An aspartate at the start of a helix, its carboxylate available for hydrogen bonding, marked the site where a nanobody was modelled on holo-[acyl-carrier-protein] synthase from Rhizobiaceae. All structures and binding effects were computed rather than measured.

Target sequence: MIVGIGADLIEVERIADALAHRGDRFVARFCTDAEQLATPALAPASYYATVFAVKEAVLKALGTGISRWVSWHDINISVGPIKICIELEGGAKRRLSKLGGGEIHCCIGGSKAYVQAFVLIEQAPFSRIVQAR

Starting nanobody: QVQLVESGGGLVRPGGSLRLSCAASGSISGLNLLGWYRQAPGKQRELVARISSDGSALYADSVKGRFTISRDNAKNAVYLQMNSLKPEDTAVYYCNAIRFLGKIADYWGQGTQVTVSS

The predicted pose of the binder on its target:
């Protein structure tokens, strides 16, 4: 069973402009230290657009957005060569548990100009067993 | 443009130490991320350590506790202190910088060889 769905679309140029004008202050608003320090040498604007779009999609799938209980920094994104790994902590992890959520699935699409993220949260096996009654 | 020049590489025995230096032709205070990569023969270039403008640092798991990255904005330099060196640390080490402010750009040095061998 699906317990959450979220999607986001971001212009890479919007991210590039924000980096160019605000630098580290922009990145610190939505990136963890690990994500910031993992910035690739090539195409850093596309990397940050990917992180931004995935986190927005996760927040939408959790159904909370940014709040006093859930922040950008509760979501840890690892961008690998063939897949994106998402790990939740803090308020985001607690919200996932409230939804009965288990696995988080992510798909990335787009072009040089845009990144689109799609996130789907699947029900945890234990929650589904309880609900089967 | 910023030019990066590495120095401090060389031959060292296992368990030894080296300090790599990266000198920049311009001010590093405007560079948002500074780091060291390495490439061993037949392998892909990998991140070793990175430091942000506020001094936060990240290390590859293979070097944690042994390597320390630092930056000195007054001297326009980035350093990598490498302790307890192992043969698997043998590689060409590259200095890298990323600038966000103004226009996004990245810069690389030409590399310095580190060899850890009996």
């Amino acid at each position: 069973m699906i317990v959450g769905i979220g999607a986001d679309l971001i212009e890479v140029e919007r991210i590039a402009d924000a980096l160019a004008h605000r630098g580290d202050r922009f990145v610190a608003r939505f990136c963890t230290d690990a994500e910031q320090l993992a910035t690739p040498a090539l195409a850093p604007a596309s990397y940050y657009a990917t992180v931004f779009a995935v986190k927005e999609a996760v927040l939408k799938a959790l159904g909370t957005g940014i709040s006093r209980w859930v922040s950008w920094h509760d979501i840890n994104i690892s961008v690998g060569p063939i897949k994106i790994c998402i790990e939740l902590e803090g308020g985001a992890k607690r919200r996932l548990s409230k939804l009965g959520g288990g696995e988080i699935h992510c798909c990335i699409g787009g072009s040089k100009a845009y990144v689109q993220a799609f996130v789907l949260i699947e029900q945890a096996p234990f929650s589904r067993i309880v609900q089967a009654r | 443009q910023v030019q990066l020049v590495e120095s401090g590489g060389g031959l060292v025995r296992p368990g030894g130490s080296l300090r790599l230096s990266c000198a920049a032709s311009g001010s590093i205070s405007g560079l948002n991320l500074l780091g060291w990569y390495r490439q061993a023969p037949g392998k892909q270039r990998e991140l070793v350590a990175r430091i942000s403008s506020d001094g936060s640092a990240l290390y590859a798991d293979s070097v944690k506790g042994r390597f320390t990255i630092s930056r000195d904005n007054a001297k326009n330099a980035v350093y990598l202190q490498m302790n307890s060196l192992k043969p698997e640390d043998t590689a060409v080490y590259y200095c890298n910088a990323i600038r966000f402010l103004g226009k996004i750009a990245d810069y690389w040095g030409q590399g310095t060889q580190v060899t850890v061998s009996s």

Numbering is sequential along each chain, not by an antibody scheme, and residues are the nanobody's unless assigned to the target. Initially, N32 and S53 hydrogen-bonded to that aspartate, target D24, while F100 lay against target L19, G23, V27 and Y48. Each mutant was compared with the parent sequence, the best design up to that point.

## Mutant 1

N32->D/S56->T was predicted to bind worse. N32 in CDR1 had hydrogen-bonded to target D24, while S56 in CDR2 only grazed target D33 and L37. The mutant could not be placed reliably, so repulsion between the new aspartate and target D24 remained an inference.

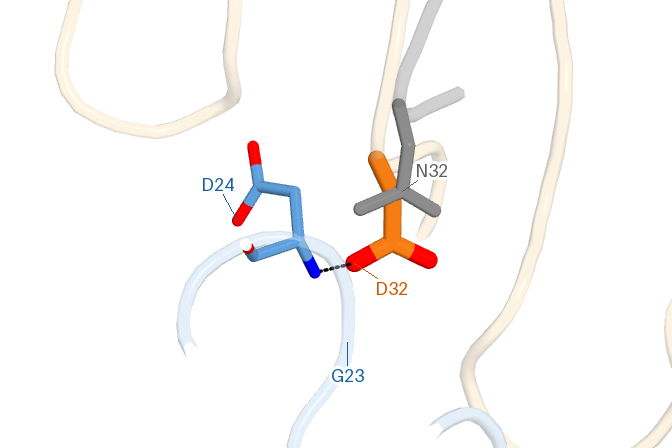
N32->D beside target G23 and D24, with the old side chain gray, the new one orange and target residues blue. The close-ups each come from a single predicted structure, whose polar contacts are dashed; only those that persist from model to model count as bonds in the text.

## Mutant 2

The predicted effect of S53->Y/G102->S was strongly negative. S53 in CDR2 had bonded to target D24, and G102 in CDR3 to target A20, backbone to backbone. No dependable pose emerged, but tyrosine may have been too long to replace serine's hydrogen bond.

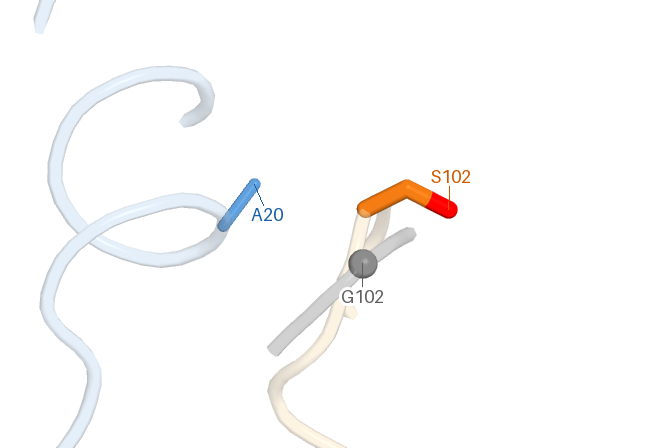
G102->S near target A20, overlaid on the parent's pose.

## Mutant 3

I98->F/L101->D, both in CDR3, was predicted to destabilize the complex greatly. I98 had skimmed the target loop around P40, and L101 had rested on target R22 and G23. The new geometry was uncertain, although a carboxylate would plausibly substitute poorly for leucine's nonpolar packing.

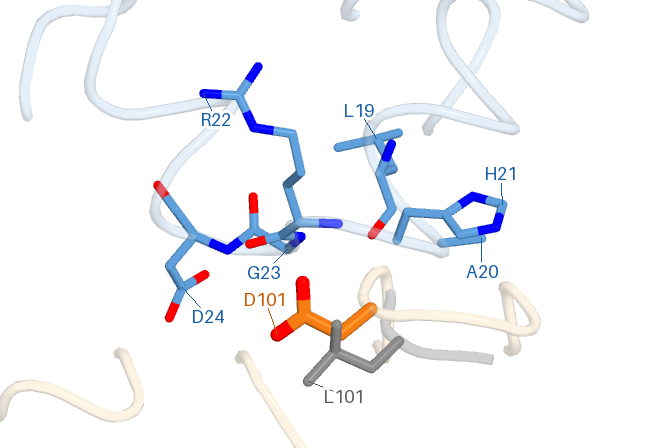
L101->D beside target L19 through D24, overlaid on the parent's pose.

## Mutant 4

L58->H/L101->Y had a negative predicted effect. L58 in CDR2 had contacted target L37, and L101 target R22 and G23. More polar, rigid rings may have fitted these surfaces less well than leucine, though no reliable structure showed this.

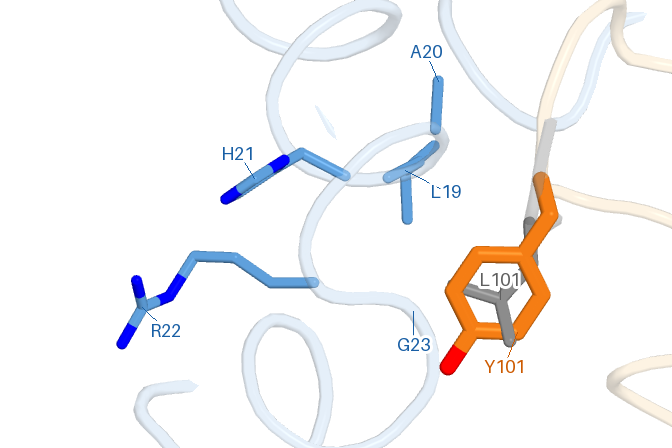
L101->Y with target L19 through G23.

## Mutant 5

Worse binding was predicted for L33->M/I51->L. L33 in CDR1 had leaned on target T39, whereas I51 in CDR2 hardly reached target L37. The mutant's placement was unresolved, and the contacts did not explain the cost of such conservative mutations.

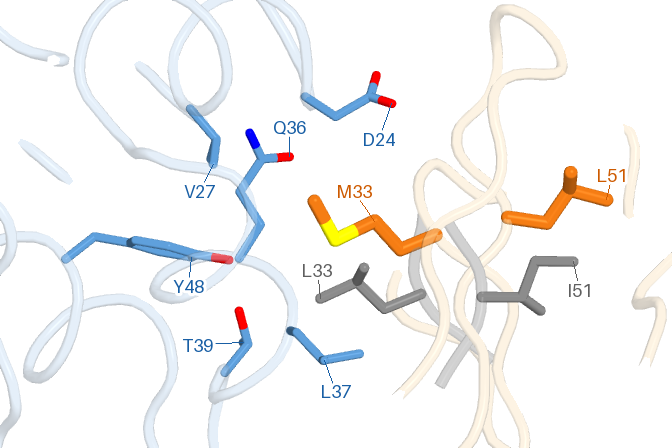
L33->M/I51->L with target residues including Q36, L37 and T39.

## Mutant 6

D54->S/A57->T, both in CDR2, was predicted to bind better. Position 54 made no persistent contact before or after, and position 57 still only brushed target L37. Nearby R50, however, gained a hydrogen bond to the target L37 backbone, suggesting an indirect adjustment of the loop. Both mutations entered the parent sequence.

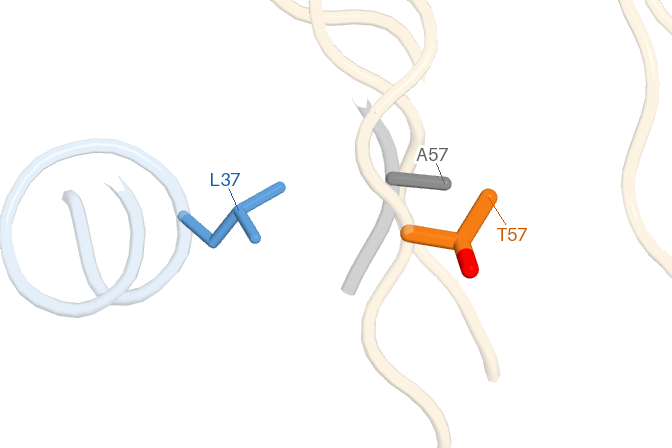
A57->T next to target L37.

## Mutant 7

R50->Y/F100->Y was predicted to bind much worse. R50 in CDR2 had hydrogen-bonded to the backbone of target L37 and T39, and F100 in CDR3 had occupied the largely nonpolar patch around target V27. Without a trustworthy pose, losing arginine's donors and burying a hydroxyl were both possible causes.

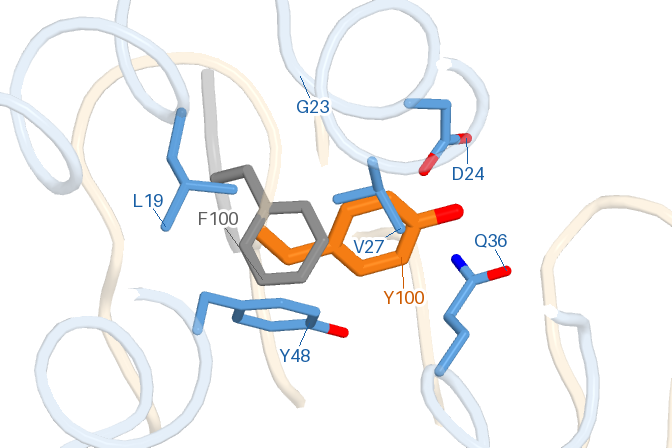
F100->Y among target L19, V27 and Y48, overlaid on the parent's pose.

## Mutant 8

For R50->K/F100->G, the predicted effect was strongly negative, and no binding mode was well defined. Lysine kept the charge but may not have bridged the backbone of target L37 and T39 as arginine had. Glycine removed the ring that had covered target L19 and V27.

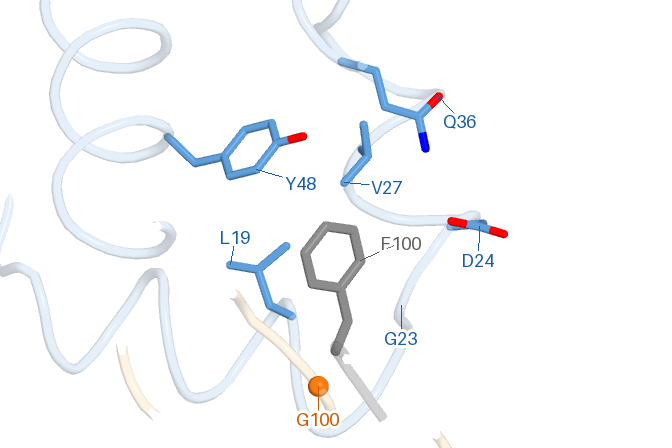
F100->G among target L19, V27 and Y48, overlaid on the parent's pose.

## Mutant 9

N96->L/F100->W was predicted to destabilize the complex markedly. Position 96 in CDR3 lost its faint contact with target A41. W100 retained phenylalanine's partners, reached target T39 and hydrogen-bonded to target D24. Although S56 and I98 also gained packing, L33 lost target T39, and framework Y37 and W108 lost target A41. The larger indole may have won contacts at the expense of the surrounding interface.

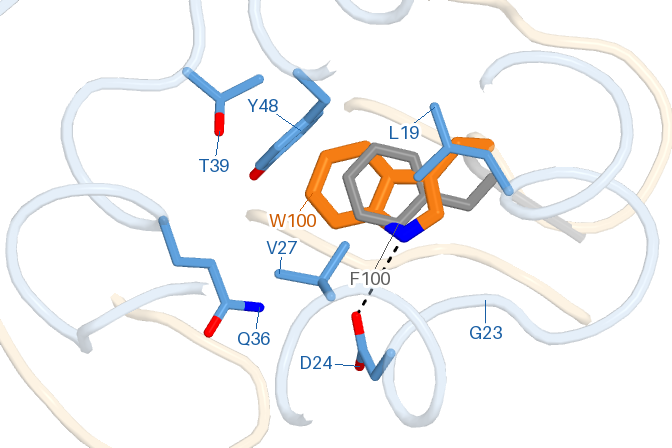
F100->W with target L19, D24, V27, T39 and Y48.

## Mutant 10

F100->G/I104->T was predicted to bind worse. Position 100 gave up its nonpolar patch, and position 104 in CDR3, formerly against target A16 and L19, merely grazed target P44. The nanobody shifted, with L101 engaging target D24 as S53 released it, and L33 moving from target T39 to L37. This suggested that the hydrophobic CDR3 side chains had helped set its orientation.

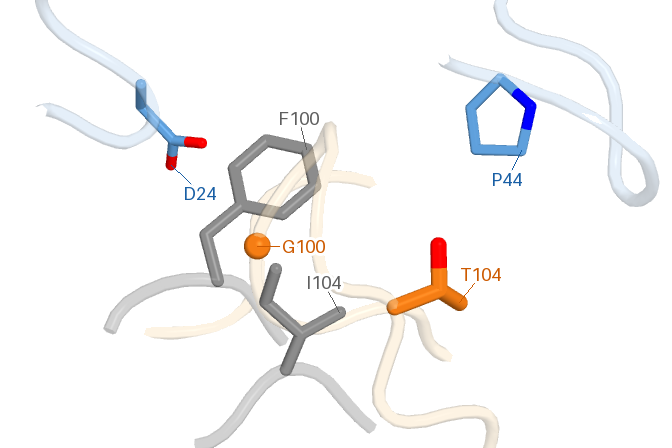
F100->G/I104->T near target D24 and P44, with the parent overlaid on the mutant's pose.

## Mutant 11

The predicted effect of L33->F/S56->T was negative. L33 had fitted against target Q36 and T39, but F33 made only glancing contact with target Y48. T56 lacked the hydrogen bond that S56 now made to target D33, and F100 lost target V27. Either change of shape could have disturbed the fit.

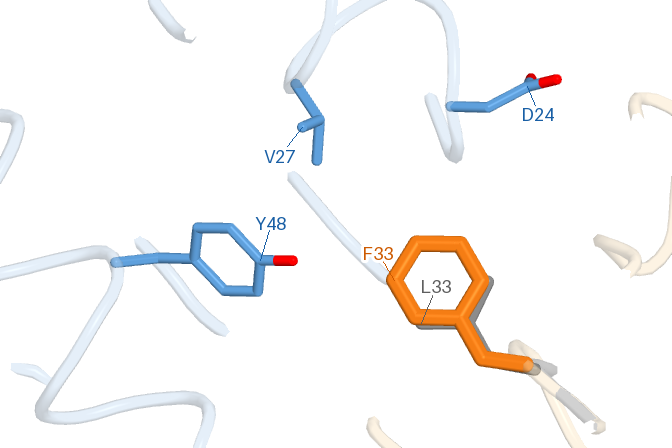
L33->F near target D24, V27 and Y48, with the parent overlaid on the mutant's pose.

## Mutant 12

Much worse binding was predicted for S56->H/L101->G. The mutations removed the hydroxyl that had bonded to target D33 and the side chain that had covered target R22 and G23. Glycine may also have loosened CDR3, but the modelled complex was too uncertain to tell.

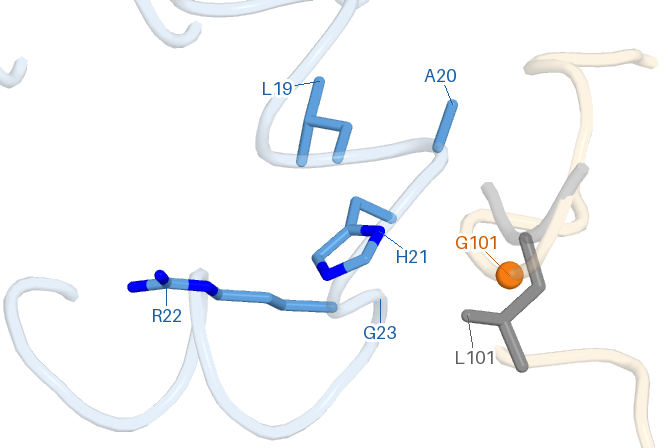
L101->G with target L19 through G23.

## Mutant 13

G102->F/D106->G, both in CDR3, was predicted to stabilize the complex. F102 preserved the backbone hydrogen bond to target A20 without adding packing, and G106 dropped aspartate's marginal contact with target A41 and L42. Elsewhere, S56 settled against target D33 and Y37 left target A41. Removing a charge beside nonpolar residues may have helped. This mutant became the parent sequence.

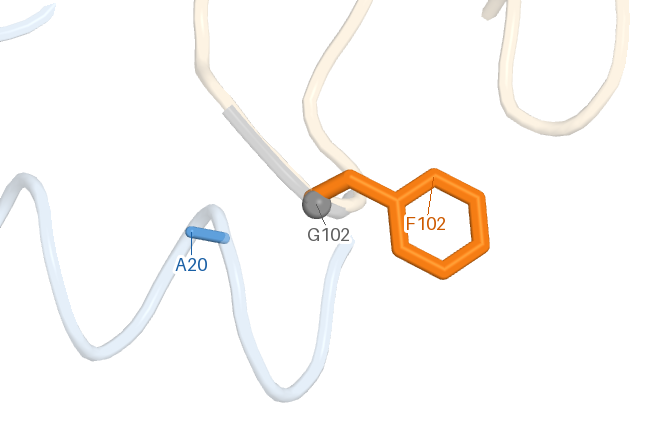
G102->F next to target A20.

## Mutant 14

F102->S/I104->F had a strongly negative predicted effect. S102 lost the backbone bond to target A20, while F104 contacted target P44, as I104 had in this parent. N32 packing and S53 hydrogen bonding to target D24 also disappeared, despite new packing by L33 and F100. The CDR3 changes apparently spread to the other loops.

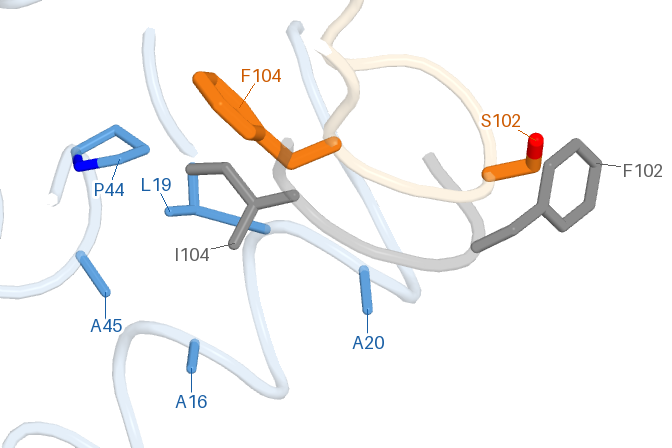
F102->S/I104->F with target A16, L19, A20, P44 and A45.

## Mutant 15

L33->Y/F102->Y was predicted to bind far worse. L33 had contacted target Q36 and T39, and the F102 backbone target A20. The new contacts could not be established, but the outcome, like that of mutant 11, was consistent with an aromatic ring fitting poorly at position 33.

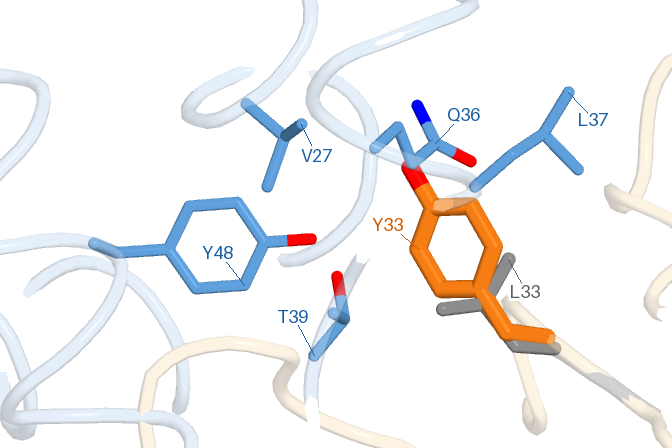
L33->Y near target Q36, L37 and T39, overlaid on the parent's pose.

## Mutant 16

The predicted effect of F102->G/G106->T was positive. The restored G102 kept the backbone bond to target A20. Where G106 had made no lasting contact, T106 both packed against target A41 and hydrogen-bonded to its backbone. Threonine's methyl and hydroxyl groups suit that dual role, a likely source of the gain, although the mutation was not tested alone. Both mutations were retained.

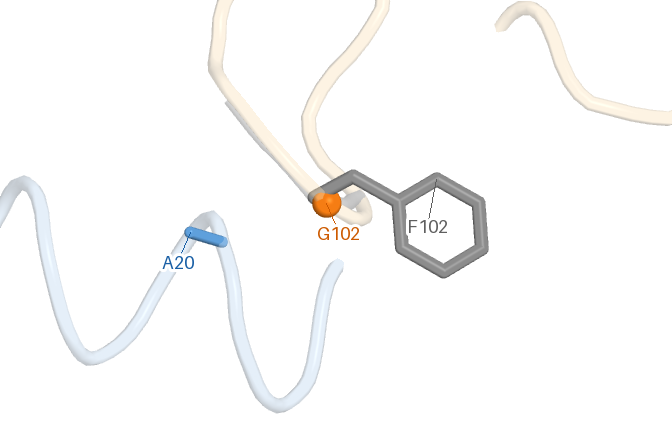
F102->G next to target A20.

## Final design and target preferences

Mutant 16 was the best design overall and was predicted to bind far better than the starting nanobody, with a confidently modelled interface. Its net mutations were D54->S/A57->T/D106->T.

Final nanobody: QVQLVESGGGLVRPGGSLRLSCAASGSISGLNLLGWYRQAPGKQRELVARISSSGSTLYADSVKGRFTISRDNAKNAVYLQMNSLKPEDTAVYYCNAIRFLGKIATYWGQGTQVTVSS

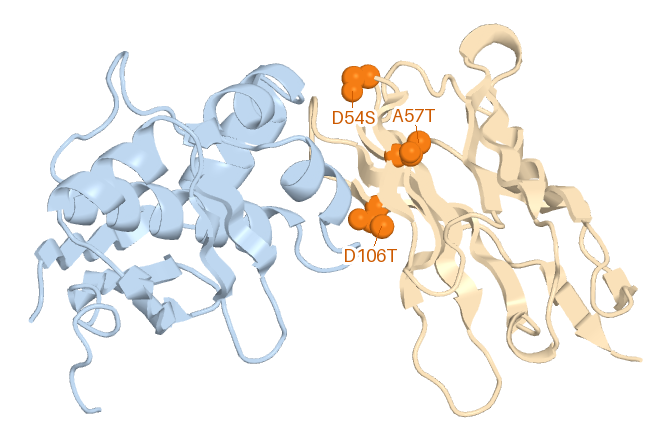
The final complex, with the target pale blue, the nanobody pale orange and side chains differing from the start as orange spheres.

The predictions favored a hydrophobic center, with phenylalanine at position 100 against target L19, G23, V27 and Y48. Aliphatic side chains supported it: L33 on target Q36 and T39, L58 on target L37, L101 on target R22 and G23, and I104 on target P44. The preferred partners for the target's acids were small neutral donors, N32 and S53 for target D24 and S56 for target D33. R50, the G102 backbone and T106 hydrogen-bonded to the target's main chain, and W108 joined T106 against target A41.

Because mutations came in pairs, individual liabilities were inferred. The predictions disfavored mutants that replaced R50, F100 or the interface leucines, enlarged S53 or S56, or put a negative charge beside target D24. Position 102 accepted glycine or phenylalanine, whereas mutants carrying serine or tyrosine there fared poorly. The favored route was to preserve the established contacts and tune the periphery with small, uncharged polar residues.